# Fitting a nanobody to a thioredoxin family protein

A proline, directly after a cysteine in a surface loop, presents its rigid ring at the site studied here. The target is a thioredoxin family protein from Actinomycetota, and the binder is a nanobody. All structures and outcomes below are computed, and none has been measured experimentally.

Target sequence: MDITILHVPDCPNLDVARVRVREALDGLDLTASVREIEVTSAAEAARLGMAGSPTVLVDGRDPFGGQTPSVACRLYRNGTSVDGAPSVAALVEVLAS

Starting nanobody: QVQLQESGGGLVQAGGSLRLSCAASGSISSDYLMGWYRQAPGKQRELVAAITSDGDTGYANSVKGRFTISRDNAANTVYLQMNSLKPEDTAVYYCNVLAEDAEGKYRGYWGQGTQVTVSS

Predicted complex (target, then binder):
């Protein structure tokens, strides 16, 4: 299982995304390759599949349904609120499937 | 280069209101997302509110129903209207935008912050 975190430099939500991915993997007792790739242009976002920063890819696919490549911040729904990264619960759900 | 200037902070009694502004200068794409973050002493910085270029908004659960984010695209300015303020809202408030640097590469930019203090 390969996990890639696509992000722009100085993305305000990268640290949160990194911590939550680690927490979800630990909670599932999963071993995965996790890497971070900086993305700095719309062309790179399209080529790599970044639908806003950060984007979490699982085995090369975006499990959270990002469709439009973007270098802007990405919003994630957590029930009735929004967050800058997927919740641990959402990550556990997609990694367990 | 993008520069962000926050303003509108101050001291206010619990139950009061403040309006924060974040003015951005430089070359900013209309497709960028702007967000408000806050950091209380000894705590990690947290997302408060965000607004997309097309006007969609999102709020942290702790401020939903009390805070409203808005933007004026012509002025490159984002506002945070804060109502029903509580002592727990005391923090330095920062804005952040993802925008191009001088070499045309996208990155995050932070303002210097504005202090909000809510007294009981």

Numbering runs sequentially along each chain and follows no antibody scheme. The nanobody's third binding loop, CDR3, meets target loops around Pro12, Thr40 and Cys73. CDR1 also reaches Cys73, CDR2 pairs with the target strand at Val82, and nanobody framework residues Tyr37 and Trp110 rest against Pro12.

Every replacement is made in the nanobody. Each trial builds on and is compared with the reference, the best design so far, initially the starting nanobody.

## Trial 1

What follows from changing arginine 107 to asparagine?

The design ranks worse. In CDR3, Arg107 lies against target Pro9 and forms a salt bridge with target Asp10. Short, neutral asparagine cannot keep that charge pairing, which probably explains the result.

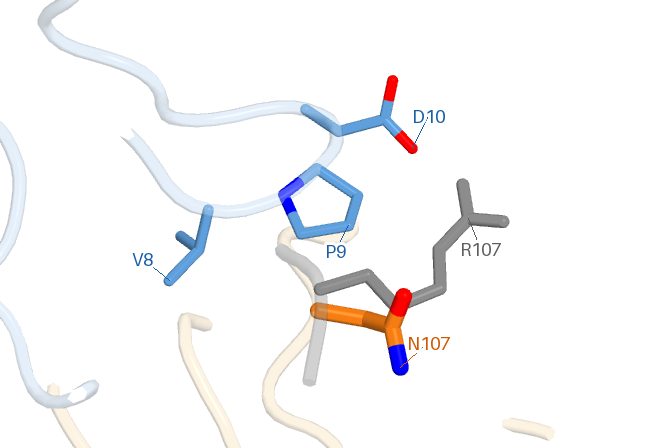
Arginine 107 to asparagine, with the old side chain gray, the new one orange, and target Val8, Pro9 and Asp10 blue. The close-ups each come from a single predicted structure, whose polar contacts are dashed; the text follows the consensus of the predictions, so the two can differ.

## Trial 2

How does the design respond to changing leucine 98 to alanine?

Computed binding drops sharply. Leu98, in CDR3, covers a nonpolar patch of target Val8, Ala72 and Cys73. The variant has no reliable placement, but a lone methyl group would probably leave this patch underfilled.

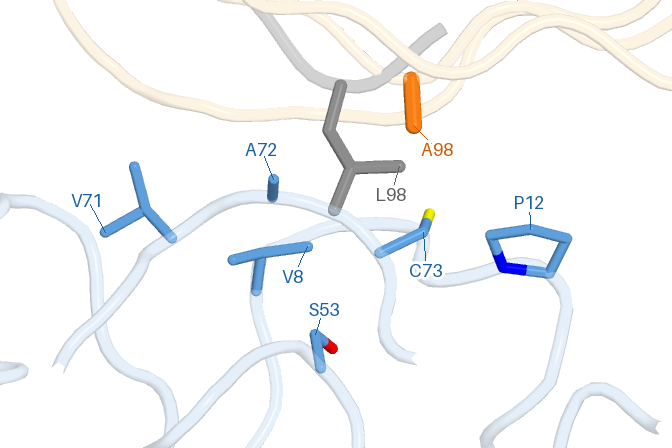
Leucine 98 to alanine, near target Val8, Ala72 and Cys73.

## Trial 3

What does changing tyrosine 106 to lysine do?

It brings a large predicted loss. Tyr106 of CDR3 makes a backbone hydrogen bond with target Thr40 and leans on Thr40 and Val71. Lysine has the same backbone groups, so the likely cost is trading a broad ring for a flexible, charged chain.

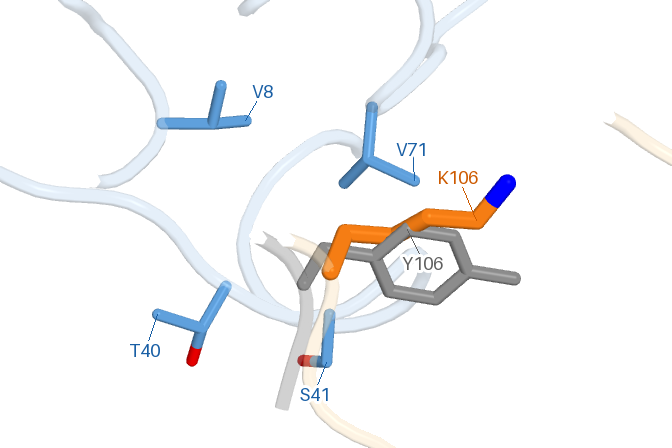
Tyrosine 106 to lysine, beside target Thr40 and Val71.

## Trial 4

What about aspartate 31 to glutamate together with tyrosine 106 to histidine?

The pair ranks worse. Asp31, in CDR1, only grazes target Ala72, whereas Tyr106 sits against target Thr40 and Val71. Histidine's smaller, more polar ring may cover them less well, but the new contacts are uncertain and neither replacement is isolated.

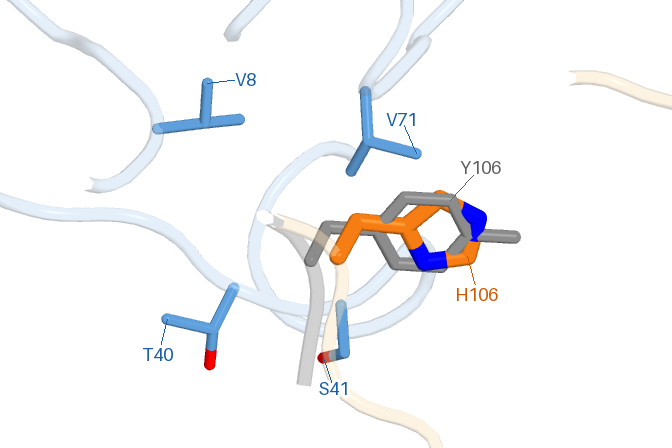
Tyrosine 106 to histidine, beside target Thr40 and Val71.

## Trial 5

How does glycine 108 to leucine fare?

It ranks far worse. Gly108, in CDR3, hydrogen-bonds backbone to backbone with target Pro9. Such a close approach probably leaves little room for a side chain, though no dependable model of the variant confirms this.

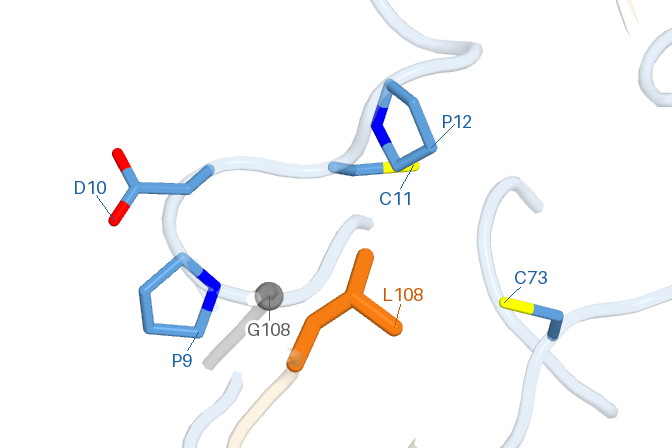
Glycine 108 to leucine, near target Pro9, Asp10 and Pro12.

## Trial 6

What is the effect of changing lysine 105 to glutamine?

Computed binding goes down. Lys105, in CDR3, rests against target Thr40. Glutamine is shorter and uncharged, but with no salt bridge at stake and the variant's position uncertain, the contacts offer no clear explanation.

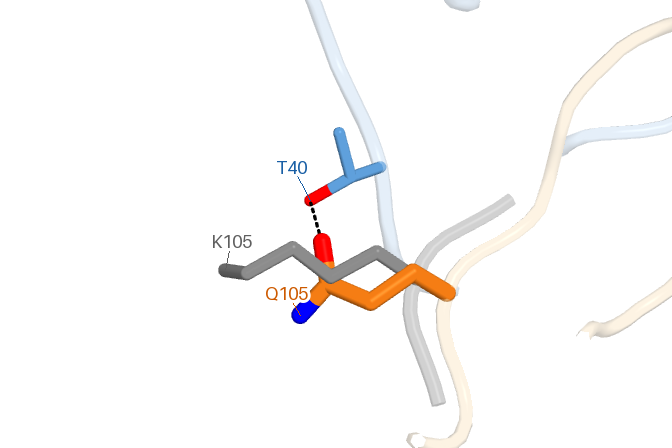
Lysine 105 to glutamine, next to target Thr40.

## Trial 7

What happens on changing leucine 33 to threonine?

The design ranks better and becomes the reference. In CDR1, Leu33 touches target Cys73 and Leu75, while the smaller, more polar Thr33 keeps only Cys73. A compact side chain may sit more comfortably here, although losing a contact does not itself explain the predicted gain.

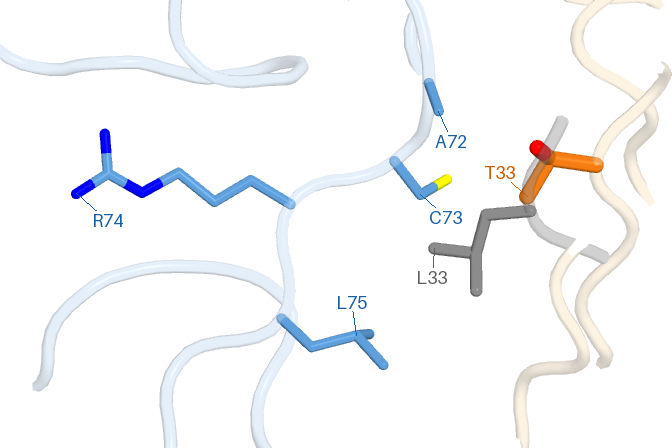
Leucine 33 to threonine, near target Cys73 and Leu75.

## Trial 8

How do threonine 33 to leucine and leucine 98 to methionine work together?

The predicted loss is large. The first replacement undoes the previous improvement beside target Cys73. The second puts a longer, unbranched chain where leucine meets target Val8, Ala72 and Cys73. The size of the drop suggests that methionine adds its own cost, though its contacts are unresolved.

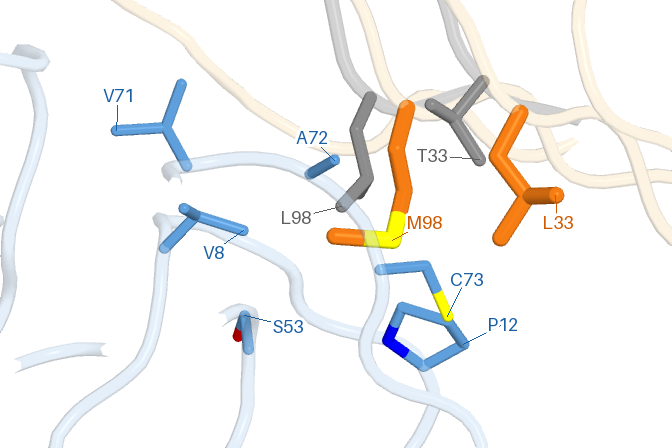
Leucine 98 to methionine and threonine 33 to leucine, with target Val8, Ala72 and Cys73.

## Trial 9

What comes of pairing asparagine 96 to phenylalanine with glycine 104 to serine?

Computed binding falls steeply. Within CDR3, Asn96 touches target Pro12 and Gly104 just brushes target Thr40. Phenylalanine could crowd the proline, or serine could restrict the nanobody's loop, and this trial cannot separate the two.

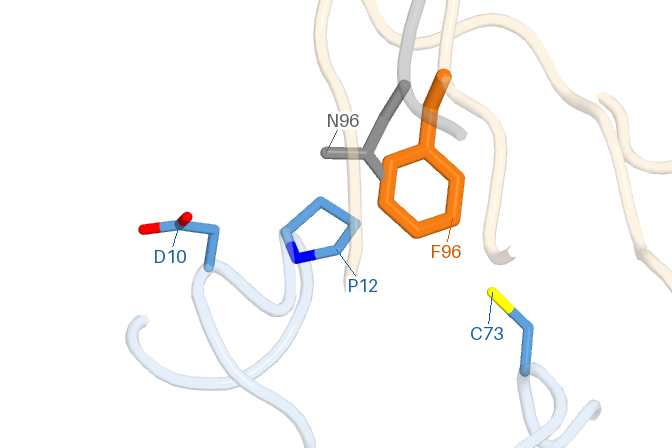
Asparagine 96 to phenylalanine, near target Asp10, Pro12 and Cys73.

## Trial 10

Where does combining tyrosine 59 to arginine with leucine 98 to isoleucine lead?

It yields a large predicted gain, and both replacements join Thr33 in the reference. Arg59, in CDR2, preserves the backbone hydrogen bond with target Val82. Ile98, branching nearer its backbone, keeps target Val8 and Cys73 and exchanges Ala72 for Pro12. Elsewhere, nanobody Leu47 picks up target Val82, while nanobody Lys64 loses its packing against target Thr80. The interface may be better seated, but neither replacement alone can take the credit.

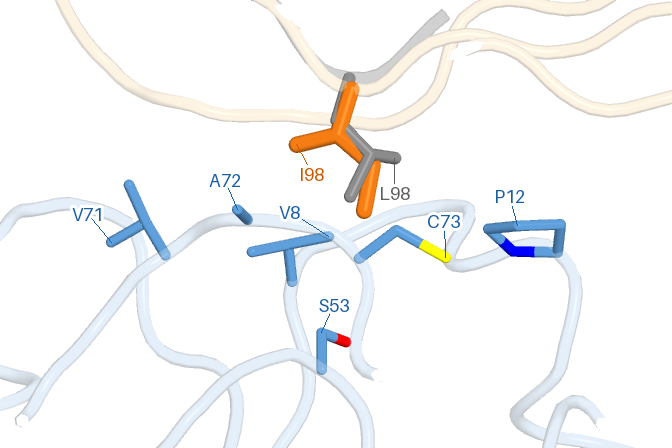
Leucine 98 to isoleucine, among target Val8, Pro12, Ala72 and Cys73.

## Trial 11

What results from isoleucine 98 to leucine plus tyrosine 106 to phenylalanine?

The ranking is about the same, so the reference stays. Leu98 returns from target Pro12 to Ala72, amid small contact shifts elsewhere. Phe106 keeps the backbone bond to target Thr40 and the packing against Thr40 and Val71, suggesting that the hydroxyl is dispensable. The result also hints that Arg59 matters in trial 10, unless phenylalanine masks a cost of leucine here.

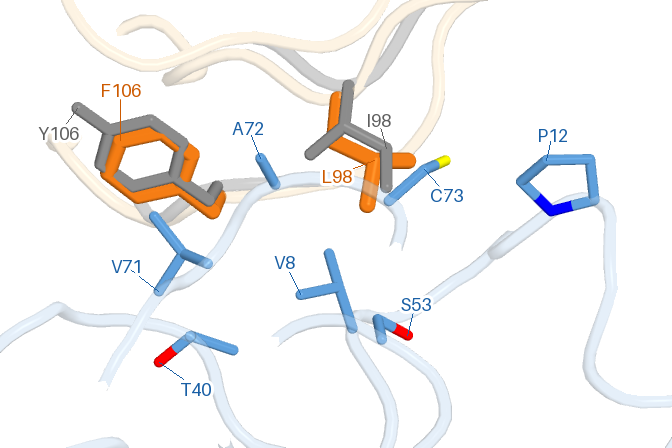
Isoleucine 98 to leucine and tyrosine 106 to phenylalanine, with target Val8, Thr40, Val71 and Cys73.

## Trial 12

How does alanine 102 to serine compare?

Computed binding holds roughly level, and the reference keeps alanine. Neither residue makes lasting contact with the target from this CDR3 position, so the added hydroxyl presumably finds no partner there.

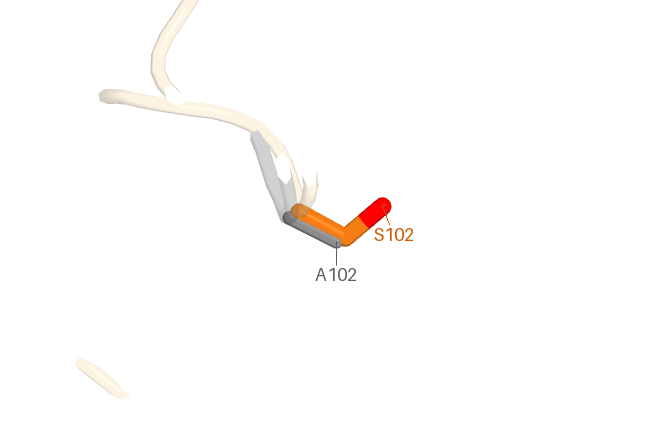
Alanine 102 to serine, with no target residue close enough to draw.

## Trial 13

What does changing glycine 108 to arginine bring?

The variant ranks far worse. Its placement is uncertain, but arginine, like leucine, adds bulk where glycine bonds to the backbone of target Pro9. Similar outcomes for charged and nonpolar side chains point to limited space or a need for glycine's flexibility.

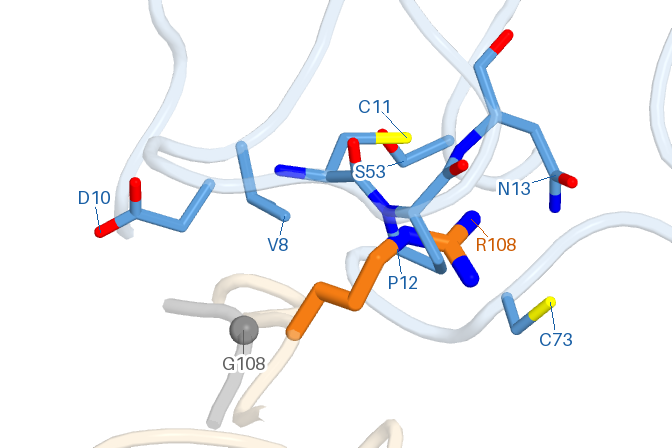
Glycine 108 to arginine, overlaid on the reference's pose near target Asp10, Cys11 and Pro12.

## Trial 14

What about aspartate 56 to glutamate alongside isoleucine 98 to valine?

The ranking hardly moves, and neither is kept. Either acid at CDR2 position 56 forms a salt bridge with target Arg77. Val98 holds target Val8 but releases Pro12 and Cys73. New contacts may compensate: nanobody Thr33 hydrogen-bonds to the backbone of target Cys73 and reaches Leu75, while the backbone of nanobody Thr57 bonds to target Arg77.

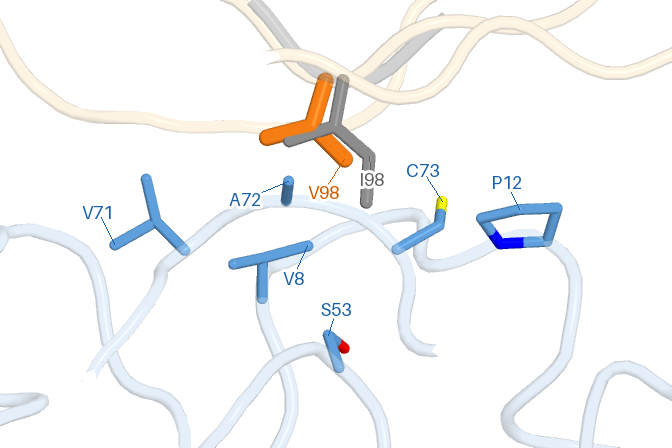
Isoleucine 98 to valine, near target Val8, Pro12 and Cys73.

## Trial 15

How do glycine 58 to threonine and arginine 107 to tyrosine fare together?

They produce a large predicted loss. In CDR2, Gly58 only skims target Arg77 and Val82, whereas Thr58 presses against Leu75 and Val82. Tyr107 still touches target Pro9 but forfeits the Asp10 salt bridge, and nanobody Tyr37 loses its hold on target Asn13. The missing polar contacts may outweigh the added packing, though either replacement could be responsible.

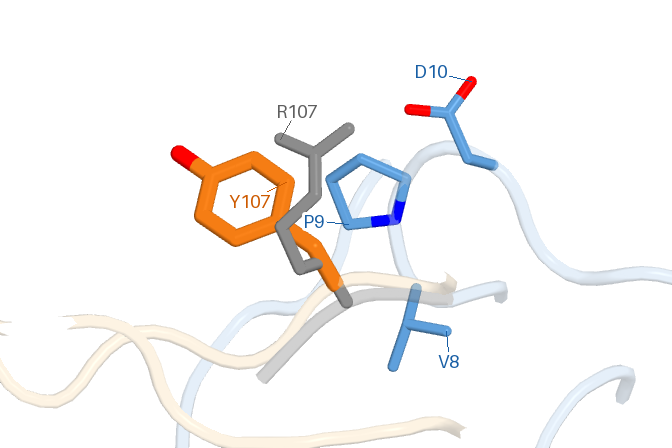
Arginine 107 to tyrosine, beside target Val8, Pro9 and Asp10.

## Trial 16

What if the replacements are glycine 58 to glutamate and arginine 107 to glutamate?

Computed binding goes far down. Glu107 would bring a negative charge toward target Asp10, probably turning attraction into repulsion. Glu58 also adds bulk and charge near target Arg77 and Val82. The variant cannot be placed reliably, and each replacement's share is unknown.

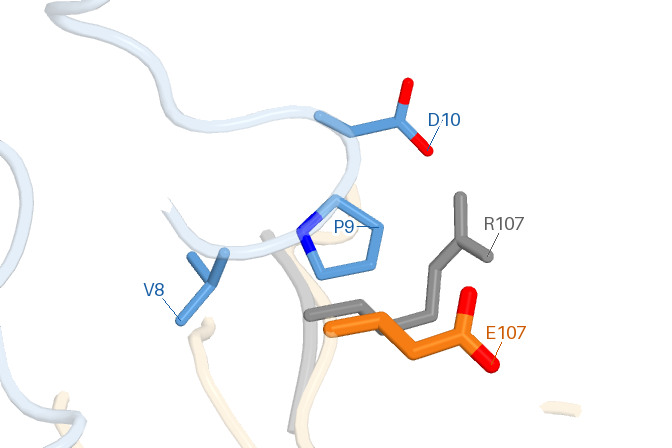
Arginine 107 to glutamate, beside target Val8, Pro9 and Asp10.

## Trial 17

What does asparagine 96 to phenylalanine do on its own?

It ranks far worse, with no serine at position 104 involved this time. Phe96 retains contact with target Pro12 and adds Cys73, while nanobody Ile98 shifts from target Pro12 to Ala72. The ring plausibly crowds this area, disturbing the fit despite touching more of the target.

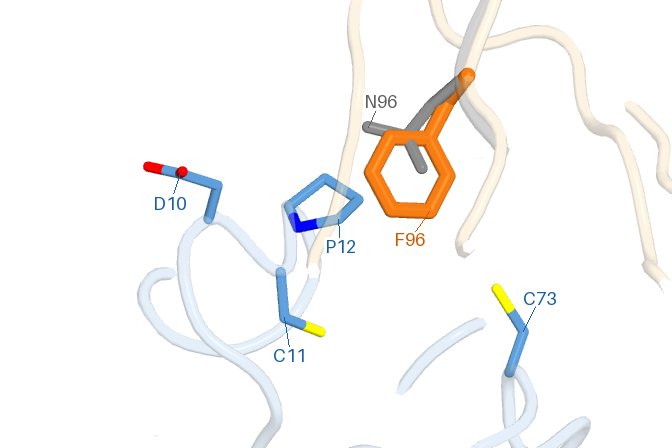
Asparagine 96 to phenylalanine, near target Cys11, Pro12 and Cys73.

## Trial 18

What follows from asparagine 96 to glycine with tyrosine 106 to tryptophan?

Predicted binding is essentially unchanged, and the reference stands. Gly96 gives up the contact with target Pro12, while Trp106 maintains tyrosine's contacts with target Thr40 and Val71, including the backbone bond. Both replacements seem tolerated, although opposing effects could cancel.

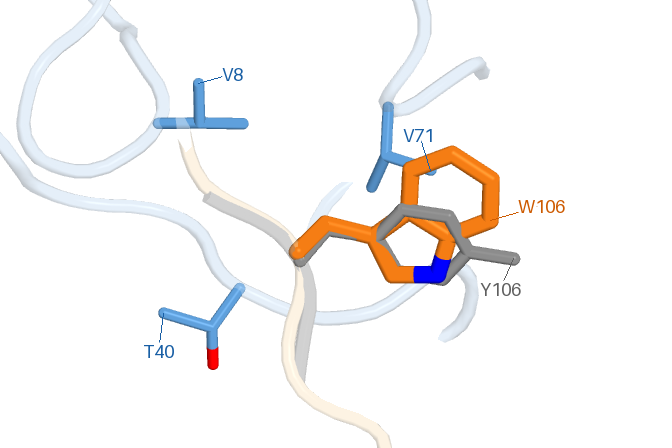
Tyrosine 106 to tryptophan, beside target Val8, Thr40 and Val71.

## What this target asks of a binder

The best design overall comes from trial 10 and ranks far better than the start. It carries leucine 33 to threonine, tyrosine 59 to arginine and leucine 98 to isoleucine, and its interface is predicted with confidence.

Final nanobody: QVQLQESGGGLVQAGGSLRLSCAASGSISSDYTMGWYRQAPGKQRELVAAITSDGDTGRANSVKGRFTISRDNAANTVYLQMNSLKPEDTAVYYCNVIAEDAEGKYRGYWGQGTQVTVSS

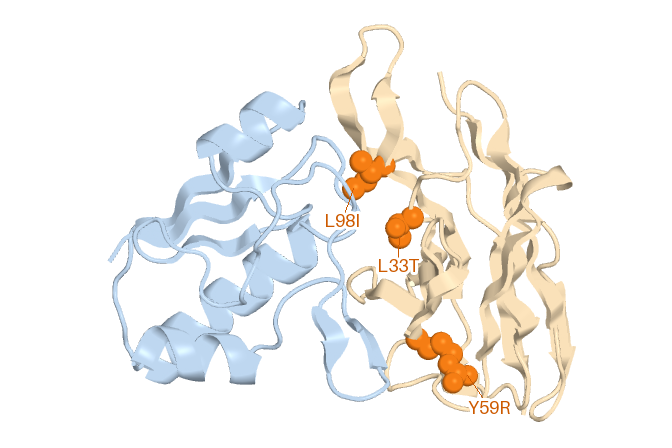
The final complex, with the target pale blue, the nanobody pale orange and side chains that differ from the start as orange spheres.

The predictions favor an interface carried largely by CDR3. Position 98 suits a branched, nonpolar side chain against target Val8 and its neighbors. Position 106 suits a broad aromatic ring over target Thr40 and Val71: tyrosine or, judging from paired replacements, phenylalanine or tryptophan. Arg107 is favored opposite target Asp10, Gly108 beside target Pro9, and Lys105 against target Thr40.

Elsewhere, the models prefer threonine to leucine at position 33 and support Arg59 in combination with Ile98. They retain an acid at position 56 for target Arg77, backbone pairing with target Val82, and framework aromatics around target Pro12.

The predictions argue against bulk at nanobody positions 96 and 108, giving up the positive charge at 107, alanine and probably methionine at 98, and lysine and possibly histidine at 106.